# Designing a minibinder for the FAD assembly factor SdhE

Target, SdhE from a Gammaproteobacteria bacterium: MQISKIKWRCRKGLRELDILLTYFVETEYDNLSYKEKDLFLELIDFDSQELFNILLGKEICDQKFLNLIKVIKKVYKLKLNE

Starting binder: SPSLLDVIQSLDPRDRLRFIRFLILIQISDLEEEIKEMEGKNEEEAEEKKKIIEILKPLAEKVKKQIEEAEQQ

Folding the sequences together gives this model.
Amino acid sequence: MQISKIKWRCRKGLRELDILLTYFVETEYDNLSYKEKDLFLELIDFDSQELFNILLGKEICDQKFLNLIKVIKKVYKLKLNE
Amino acid sequence: SPSLLDVIQSLDPRDRLRFIRFLILIQISDLEEEIKEMEGKNEEEAEEKKKIIEILKPLAEKVKKQIEEAEQQ
Repeated sequence: MQISKIKWRCRKGLRELDILLTYFVETEYDNLSYKEKDLFLELIDFDSQELFNILLGKEICDQKFLNLIKVIKKVYKLKLNE
Repeated sequence: SPSLLDVIQSLDPRDRLRFIRFLILIQISDLEEEIKEMEGKNEEEAEEKKKIIEILKPLAEKVKKQIEEAEQQ
């Protein structure tokens, strides 16, 4: 799936979340394994408020997403030192 | 590729404050998870992370107030 289509799907209507997900797609999506890419595409179809709360640790998600959530949450550390 | 700092600097002032607060809250959540993993194993490191959270929470609240002030204009 093309990056431009994935970025369009990341525009979920919560501005902070849109910015974070779009940045992740631009910088890290191509580094994901095939399985992680499939999980990411499933994750961005979540309700915006639900995904926002999962990232803040206020809601629990299916165990299959836990590692991907950790990777997304670390995005600020990976790029501040470049 | 642009850095996260470059992205933050490109945002308008309201989006910038909201995004910065979001990152602070994510970092707090991350630290809380790390502390939970360290309990009973490395209490000194866990205590250091708790001290960081004590700094970050008031900072997040200060930024929240700045957002509210900007939205009233």

All structures and binding effects here are computed rather than measured, so read each as a prediction.

## Variant 1

Problem: Binder Asp15 forms a salt bridge with target Arg15. Is the D15E variant predicted to be the better binder?

Solution: No, it is predicted comparable, and the starting design remains the current lead. Glutamate keeps the bridge, suggesting that either length of acid serves.

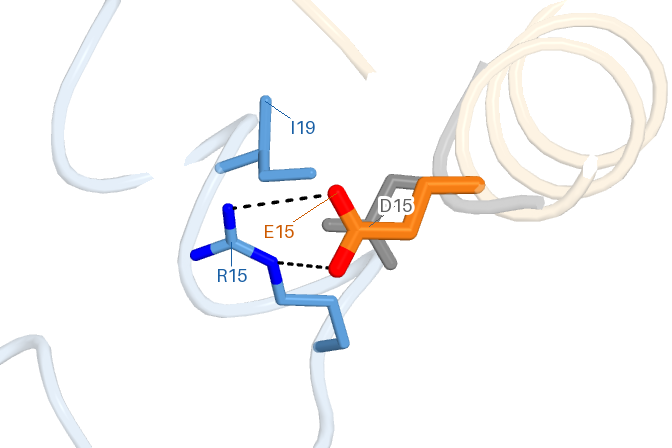
D15E beside target Arg15 and Ile19, with the old side chain gray, the new one orange and target residues blue. Here and below, any dashes link polar atoms that lie close in one sampled model; only those that persist from model to model count as bonds in the text.

## Variant 2

Problem: Binder Phe19, in helix 2, rests against target Glu16, Ile19 and Leu20. Does F19Y disrupt association?

Solution: Yes, predicted association weakens. Tyrosine loses the Glu16 contact, perhaps because its hydroxyl suits this largely nonpolar patch poorly.

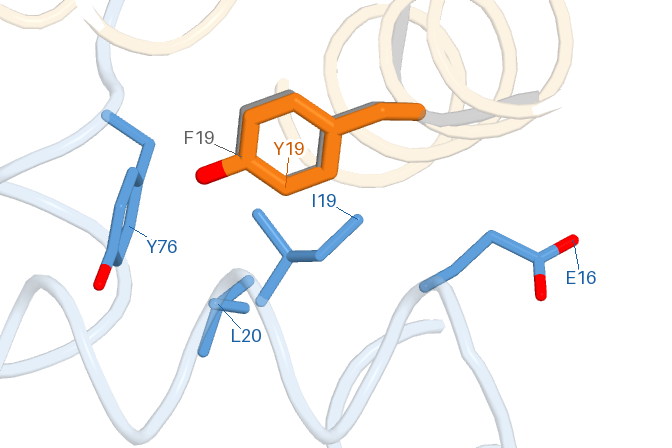
F19Y with target Glu16, Ile19, Leu20 and Tyr76.

## Variant 3

Problem: Binder Pro2 makes a backbone hydrogen bond to target Tyr23, while binder Asp15 and Ile26 meet target Arg15 and Lys73, respectively. What would you expect from P2Y, D15Y and I26K?

Solution: Expect much weaker binding, with no reliable modelled arrangement. Removing a salt bridge and bringing two lysines together could both contribute.

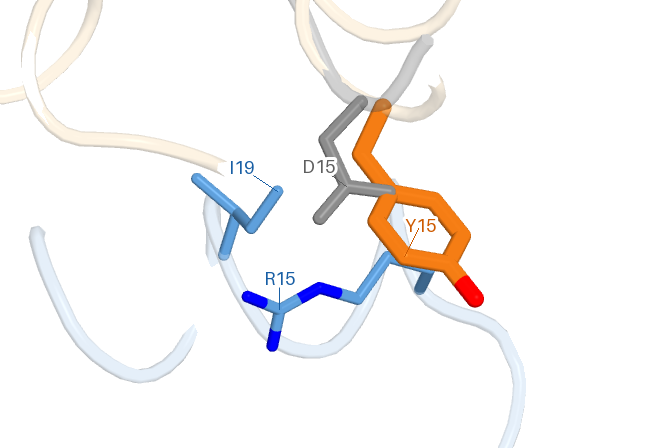
D15Y overlaid on the earlier pose, near target Arg15 and Ile19.

## Variant 4

Problem: Binder Leu4 lies against target Tyr23 and Tyr76, binder Leu5 has no lasting contact, and binder Glu33 pairs with target Lys73. Are L4E, L5W and E33Q predicted to improve binding?

Solution: No, the prediction is worse. Glu4 keeps its contacts and adds a hydrogen bond to target Lys77's backbone, but Trp5 and Gln33 find no steady partner. Partly burying a charge may cost more than that bond returns.

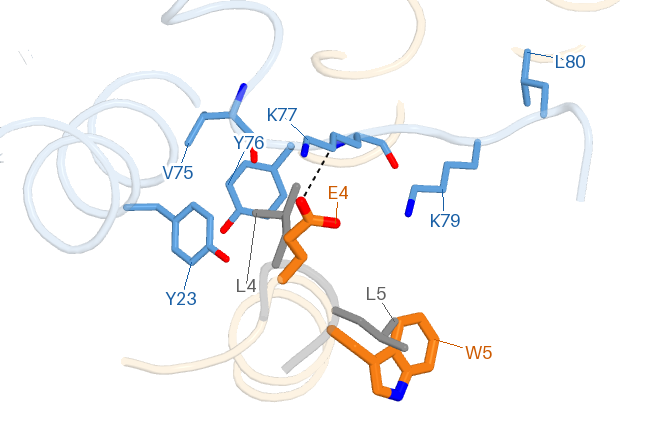
L4E and L5W near target Tyr23, Tyr76 and Lys77.

## Variant 5

Problem: Binder Phe19 covers target Glu16, Ile19 and Leu20. Binder Ser29 hydrogen-bonds to the target's Leu56 backbone and Lys73, which also pairs with binder Asp30. Do F19W, S29Q and D30T disrupt association?

Solution: Yes, severely, in the model. Trp19 trades Glu16 and Leu20 for target Tyr76, Gln29 loses the backbone bond, and Thr30 only grazes Lys73. The larger ring may fit badly, though its effect is not isolated.

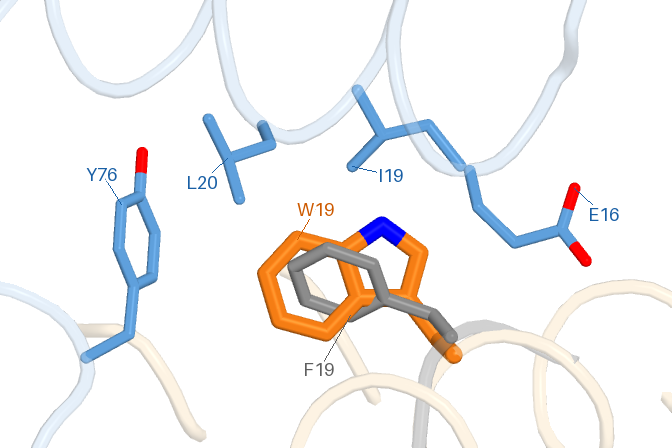
F19W with target Glu16, Ile19, Leu20 and Tyr76.

## Variant 6

Problem: Binder Phe22 nestles among target Glu16, Leu20, Phe52 and Leu56. Binder Ile26 touches target Lys73, and binder Leu5 is unengaged. What should follow from L5K, F22R and I26R?

Solution: Expect far weaker binding. No convincing complex emerges, plausibly because two charged arginines now face a mostly hydrophobic surface.

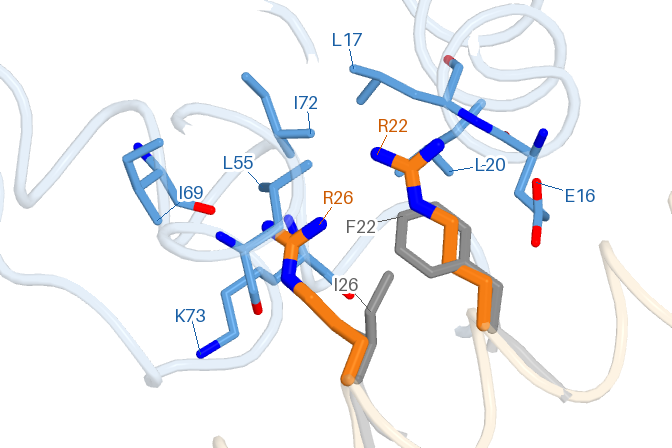
F22R and I26R overlaid on the earlier pose, near target Leu17, Leu20, Leu55 and Lys73.

## Variant 7

Problem: In binder helix 2, Asp30 and Glu33 both form salt bridges with target Lys73, while binder Glu32 has no steady partner. Is the D30G, E32Q and E33M variant predicted to bind better?

Solution: Yes, it is predicted better and becomes the current lead. Met33 lies along target Lys70 and Lys73, Gly30 hardly reaches Lys73, and Gln32 stays unengaged. Binder Ile26 and Gln27 gain contacts with target Leu55 and Lys77, respectively. Packing against the lysines' hydrocarbon stems may help outweigh the lost bridges.

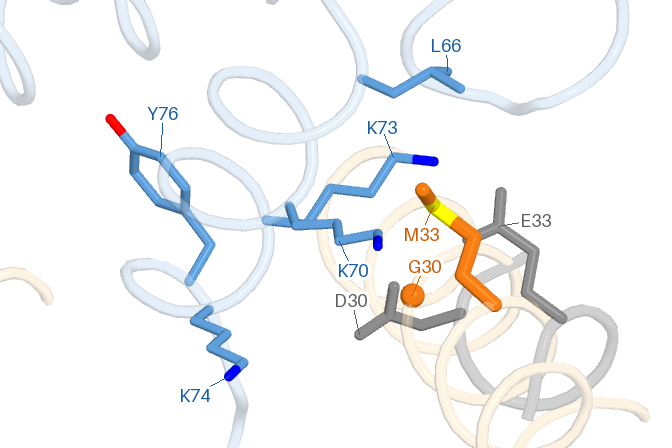
D30G and E33M near target Lys70, Lys73 and Lys74.

## Variant 8

Problem: Binder Leu31, in helix 2, makes no lasting target contact. Does L31A disrupt association?

Solution: No, predicted association is about the same, and the swap is not kept. Alanine is equally unengaged, which probably explains the indifference.

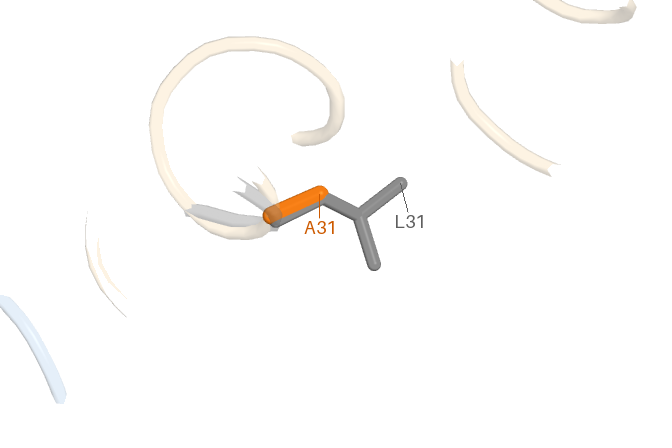
L31A, with no target residue near enough to draw.

## Variant 9

Problem: Binder Ser1 and Ser3 brush target Thr27 and Tyr23, respectively, and binder Phe19 spans target Glu16, Ile19 and Leu20. What would you expect from S1N, S3E and F19L?

Solution: Expect much weaker binding. Asn1 settles against Thr27 and Glu3 remains peripheral, but Leu19 loses target Ile19. Leucine may be too small to replace the ring.

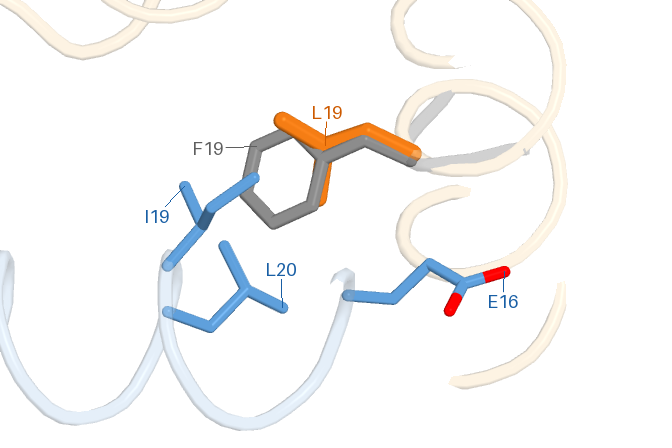
F19L with target Glu16, Ile19 and Leu20.

## Variant 10

Problem: Binder Leu23, in helix 2, sits against target Tyr76 and Leu78. Is L23R predicted to make a better binder?

Solution: No, it is predicted far worse. Arginine hydrogen-bonds to the target backbone at Tyr76 and Lys77 and pairs with target Glu82, while binder Ile26 loses target Leu55. The new polar bonds probably cannot repay the cost of stripping water from arginine.

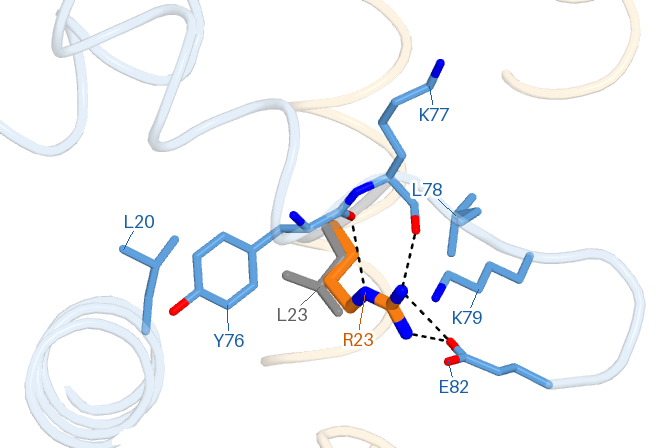
L23R near target Tyr76, Lys77, Leu78 and Glu82.

## Variant 11

Problem: Binder Gln27 touches target Lys77 and Leu78, hydrogen-bonding to the latter's backbone. Does Q27L disrupt association?

Solution: No, predicted association improves, making this the current lead. Leu27 keeps only the Lys77 contact, but binder Leu4 gains target Lys79 and Leu80, and binder Pro2 regains its bond to target Tyr23. A nonpolar side chain here may help the target's C-terminal stretch settle against the binder.

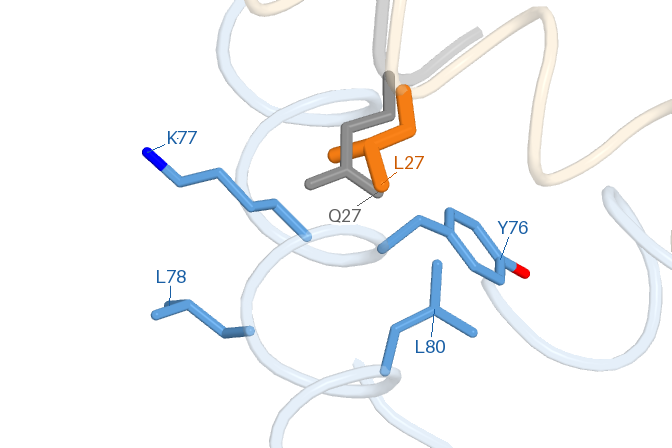
Q27L with target Tyr76, Lys77, Leu78 and Leu80.

## Variant 12

Problem: Binder Pro2 bonds to target Tyr23, binder Arg18 leans on target Glu16, and binder Glu37 forms a salt bridge with target Lys70. What should P2L, R18Y and E37Q do?

Solution: Expect far weaker binding. The model cannot place the binder reliably, possibly because two charges that complement the target disappear together.

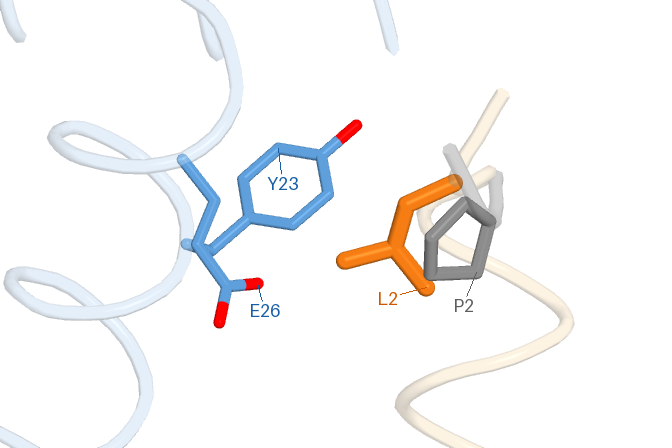
P2L near target Tyr23 and Glu26.

## Variant 13

Problem: Binder Leu11 and Leu25 touch target Ile19 and Leu56, respectively, and binder Met33 lines target Lys70 and Lys73. Is the L11I, L25K and M33E variant predicted to bind better?

Solution: No, it is predicted worse. Ile11 keeps its contact, Lys25 gives up Leu56 and approaches target Lys58, and Glu33 exchanges packing for a bridge to Lys73. Charge repulsion and lost hydrophobic contact are both plausible causes.

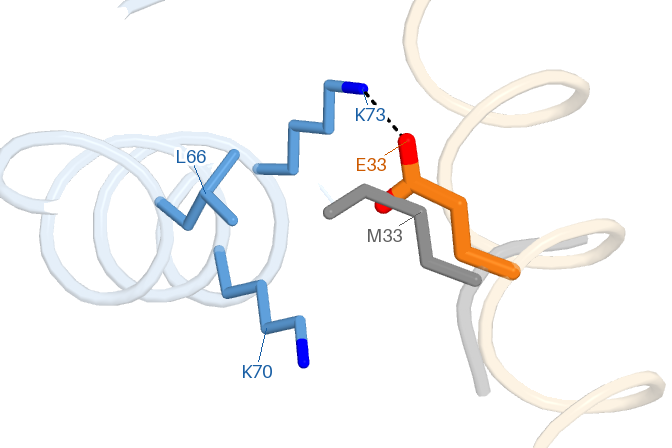
M33E with target Leu66, Lys70 and Lys73.

## Variant 14

Problem: Binder Asp15 pairs with target Arg15, binder Phe19 covers target Glu16, Ile19 and Leu20, and binder Leu27 meets target Lys77. Do D15E, F19L and L27A disrupt association?

Solution: Yes, predicted association falls sharply. The binder shifts, and although Glu15 keeps the bridge, Leu19 misses target Ile19 and Ala27 loses contact. Since D15E alone is about neutral, the two smaller side chains are the likelier cause.

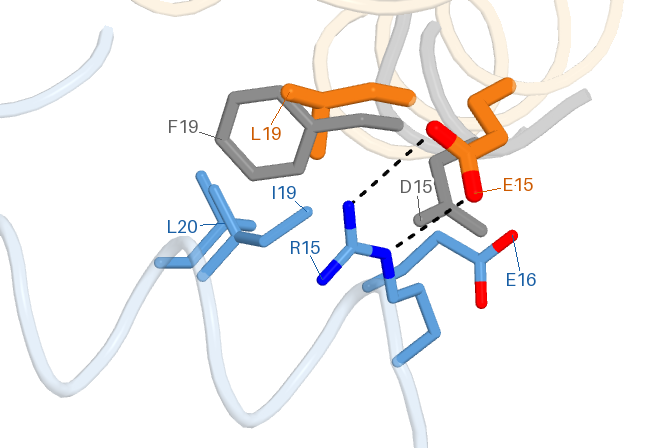
F19L and D15E with target Arg15, Glu16, Ile19 and Leu20.

## Variant 15

Problem: Binder Arg18 touches target Glu16, binder Leu23 meets target Tyr76 and Leu80, and binder Ser29 hydrogen-bonds to target Lys73. What would you expect from R18A, L23H and S29D?

Solution: Expect much weaker binding, with no dependable contacts to explain it. A polar histidine at position 23 may be unwelcome, as arginine is.

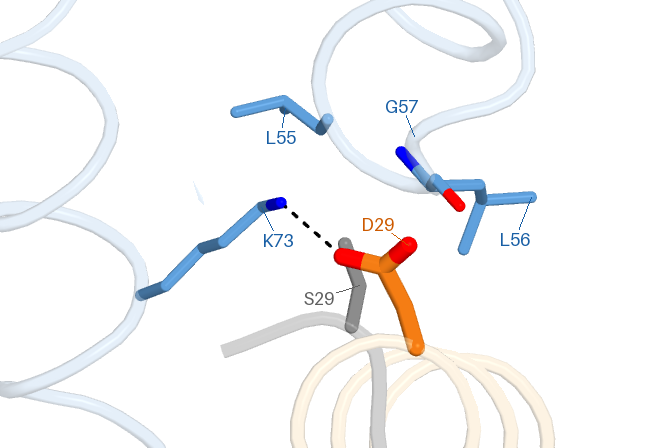
S29D near target Leu55, Leu56, Gly57 and Lys73.

## Variant 16

Problem: Binder Val7 touches target Tyr23, binder Phe19 covers the patch around target Leu20, and binder Leu23 meets target Tyr76 and Leu80. Are V7M, F19Y and L23V predicted to improve binding?

Solution: No, the prediction is far worse, and the binder's placement is uncertain. F19Y is unfavorable alone, and resizing two other hydrophobic contacts may compound it.

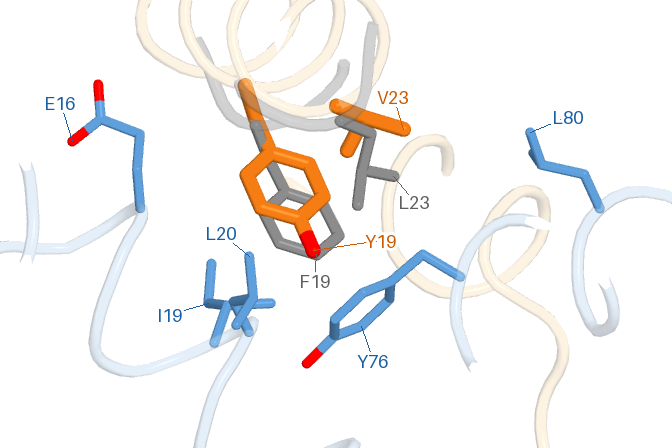
F19Y and L23V near target Ile19, Leu20, Tyr76 and Leu80.

## Variant 17

Problem: Binder Lys49, in helix 3, lies near target Lys77, while binder Leu5 and Lys51 lack steady target contacts. Do L5K, K49Y and K51R disrupt association?

Solution: No, association is predicted to strengthen, and this becomes the current lead. Tyr49 hydrogen-bonds to Lys77, Lys5 and Arg51 remain unengaged, and binder Glu34 gains contact with target Lys74. Replacing repulsion with a bond is a plausible reason, though no variant isolates it.

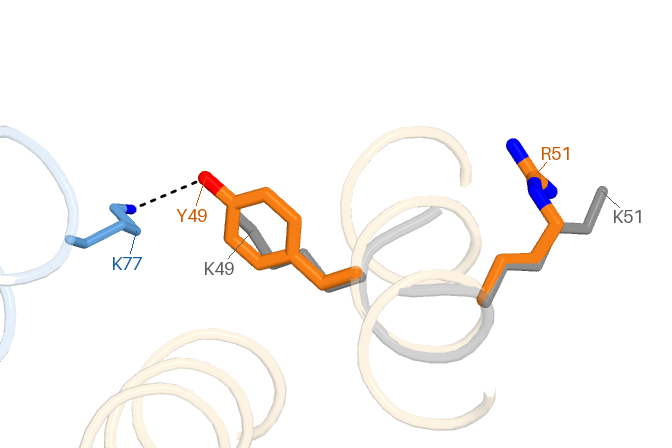
K49Y and K51R with target Lys77.

## Variant 18

Problem: Binder Phe22 contacts target Glu16, Leu17, Leu20, Phe52 and Leu56. Binder Ile26 meets target Leu20, Leu55 and Lys73, and binder Val7 touches target Tyr23. What should follow from V7I, F22K and I26Y?

Solution: Expect far weaker binding, with no trustworthy bound structure. Lysine would probably bury a charge in the hydrophobic patch, and tyrosine may crowd it.

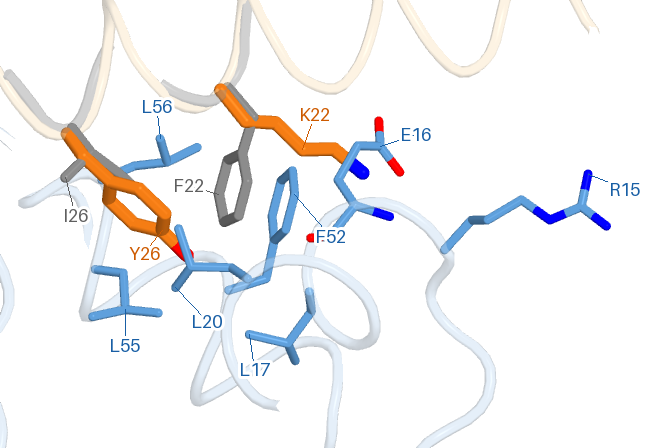
F22K and I26Y overlaid on the earlier pose, near target Leu17, Leu20, Phe52 and Leu56.

## What the target wants

Variant 17 is the best design overall, predicted to bind far better than the start. It carries L5K, Q27L, D30G, E32Q, E33M, K49Y and K51R.

Final binder: SPSLKDVIQSLDPRDRLRFIRFLILILISGLQMEIKEMEGKNEEEAEEYKRIIEILKPLAEKVKKQIEEAEQQ

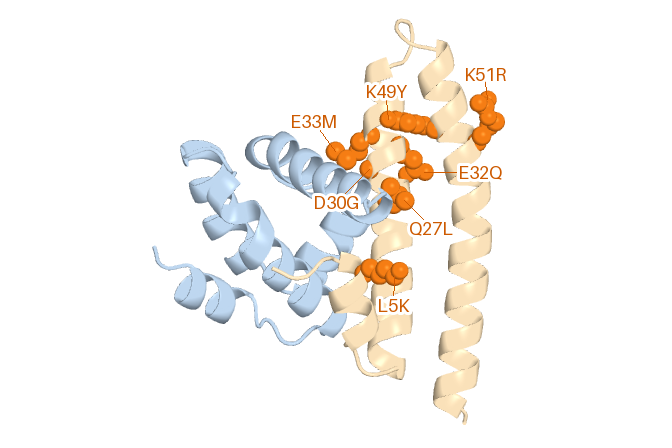
The final complex, with the target pale blue, the binder pale orange and side chains that differ from the start as orange spheres.

The predictions favor a hydrophobic face on binder helix 2. Its Phe19, Phe22, Leu25 and Ile26 cover target Leu17, Ile19, Leu20, Phe52, Leu55 and Leu56, while binder Leu23 and Leu27 meet target Tyr76, Lys77 and Leu80. From helix 1, binder Leu4 and Val7 add nonpolar contact with target Tyr23. Single swaps support phenylalanine at 19 and leucine at 23 and 27; evidence for the rest comes from combined swaps.

Around this core, the favored designs keep complementary charges: an acid at binder position 15 for target Arg15, arginine at 18 for target Glu16, and glutamate at 37 for target Lys70. The target's lysines also accept uncharged partners, namely binder Ser29, Met33 and Tyr49.

The predictions argue against putting charges on the hydrophobic face, resizing binder Phe19, or setting lysine opposite lysine. An added salt bridge or hydrogen bond appears to be a poor trade when it costs nonpolar packing.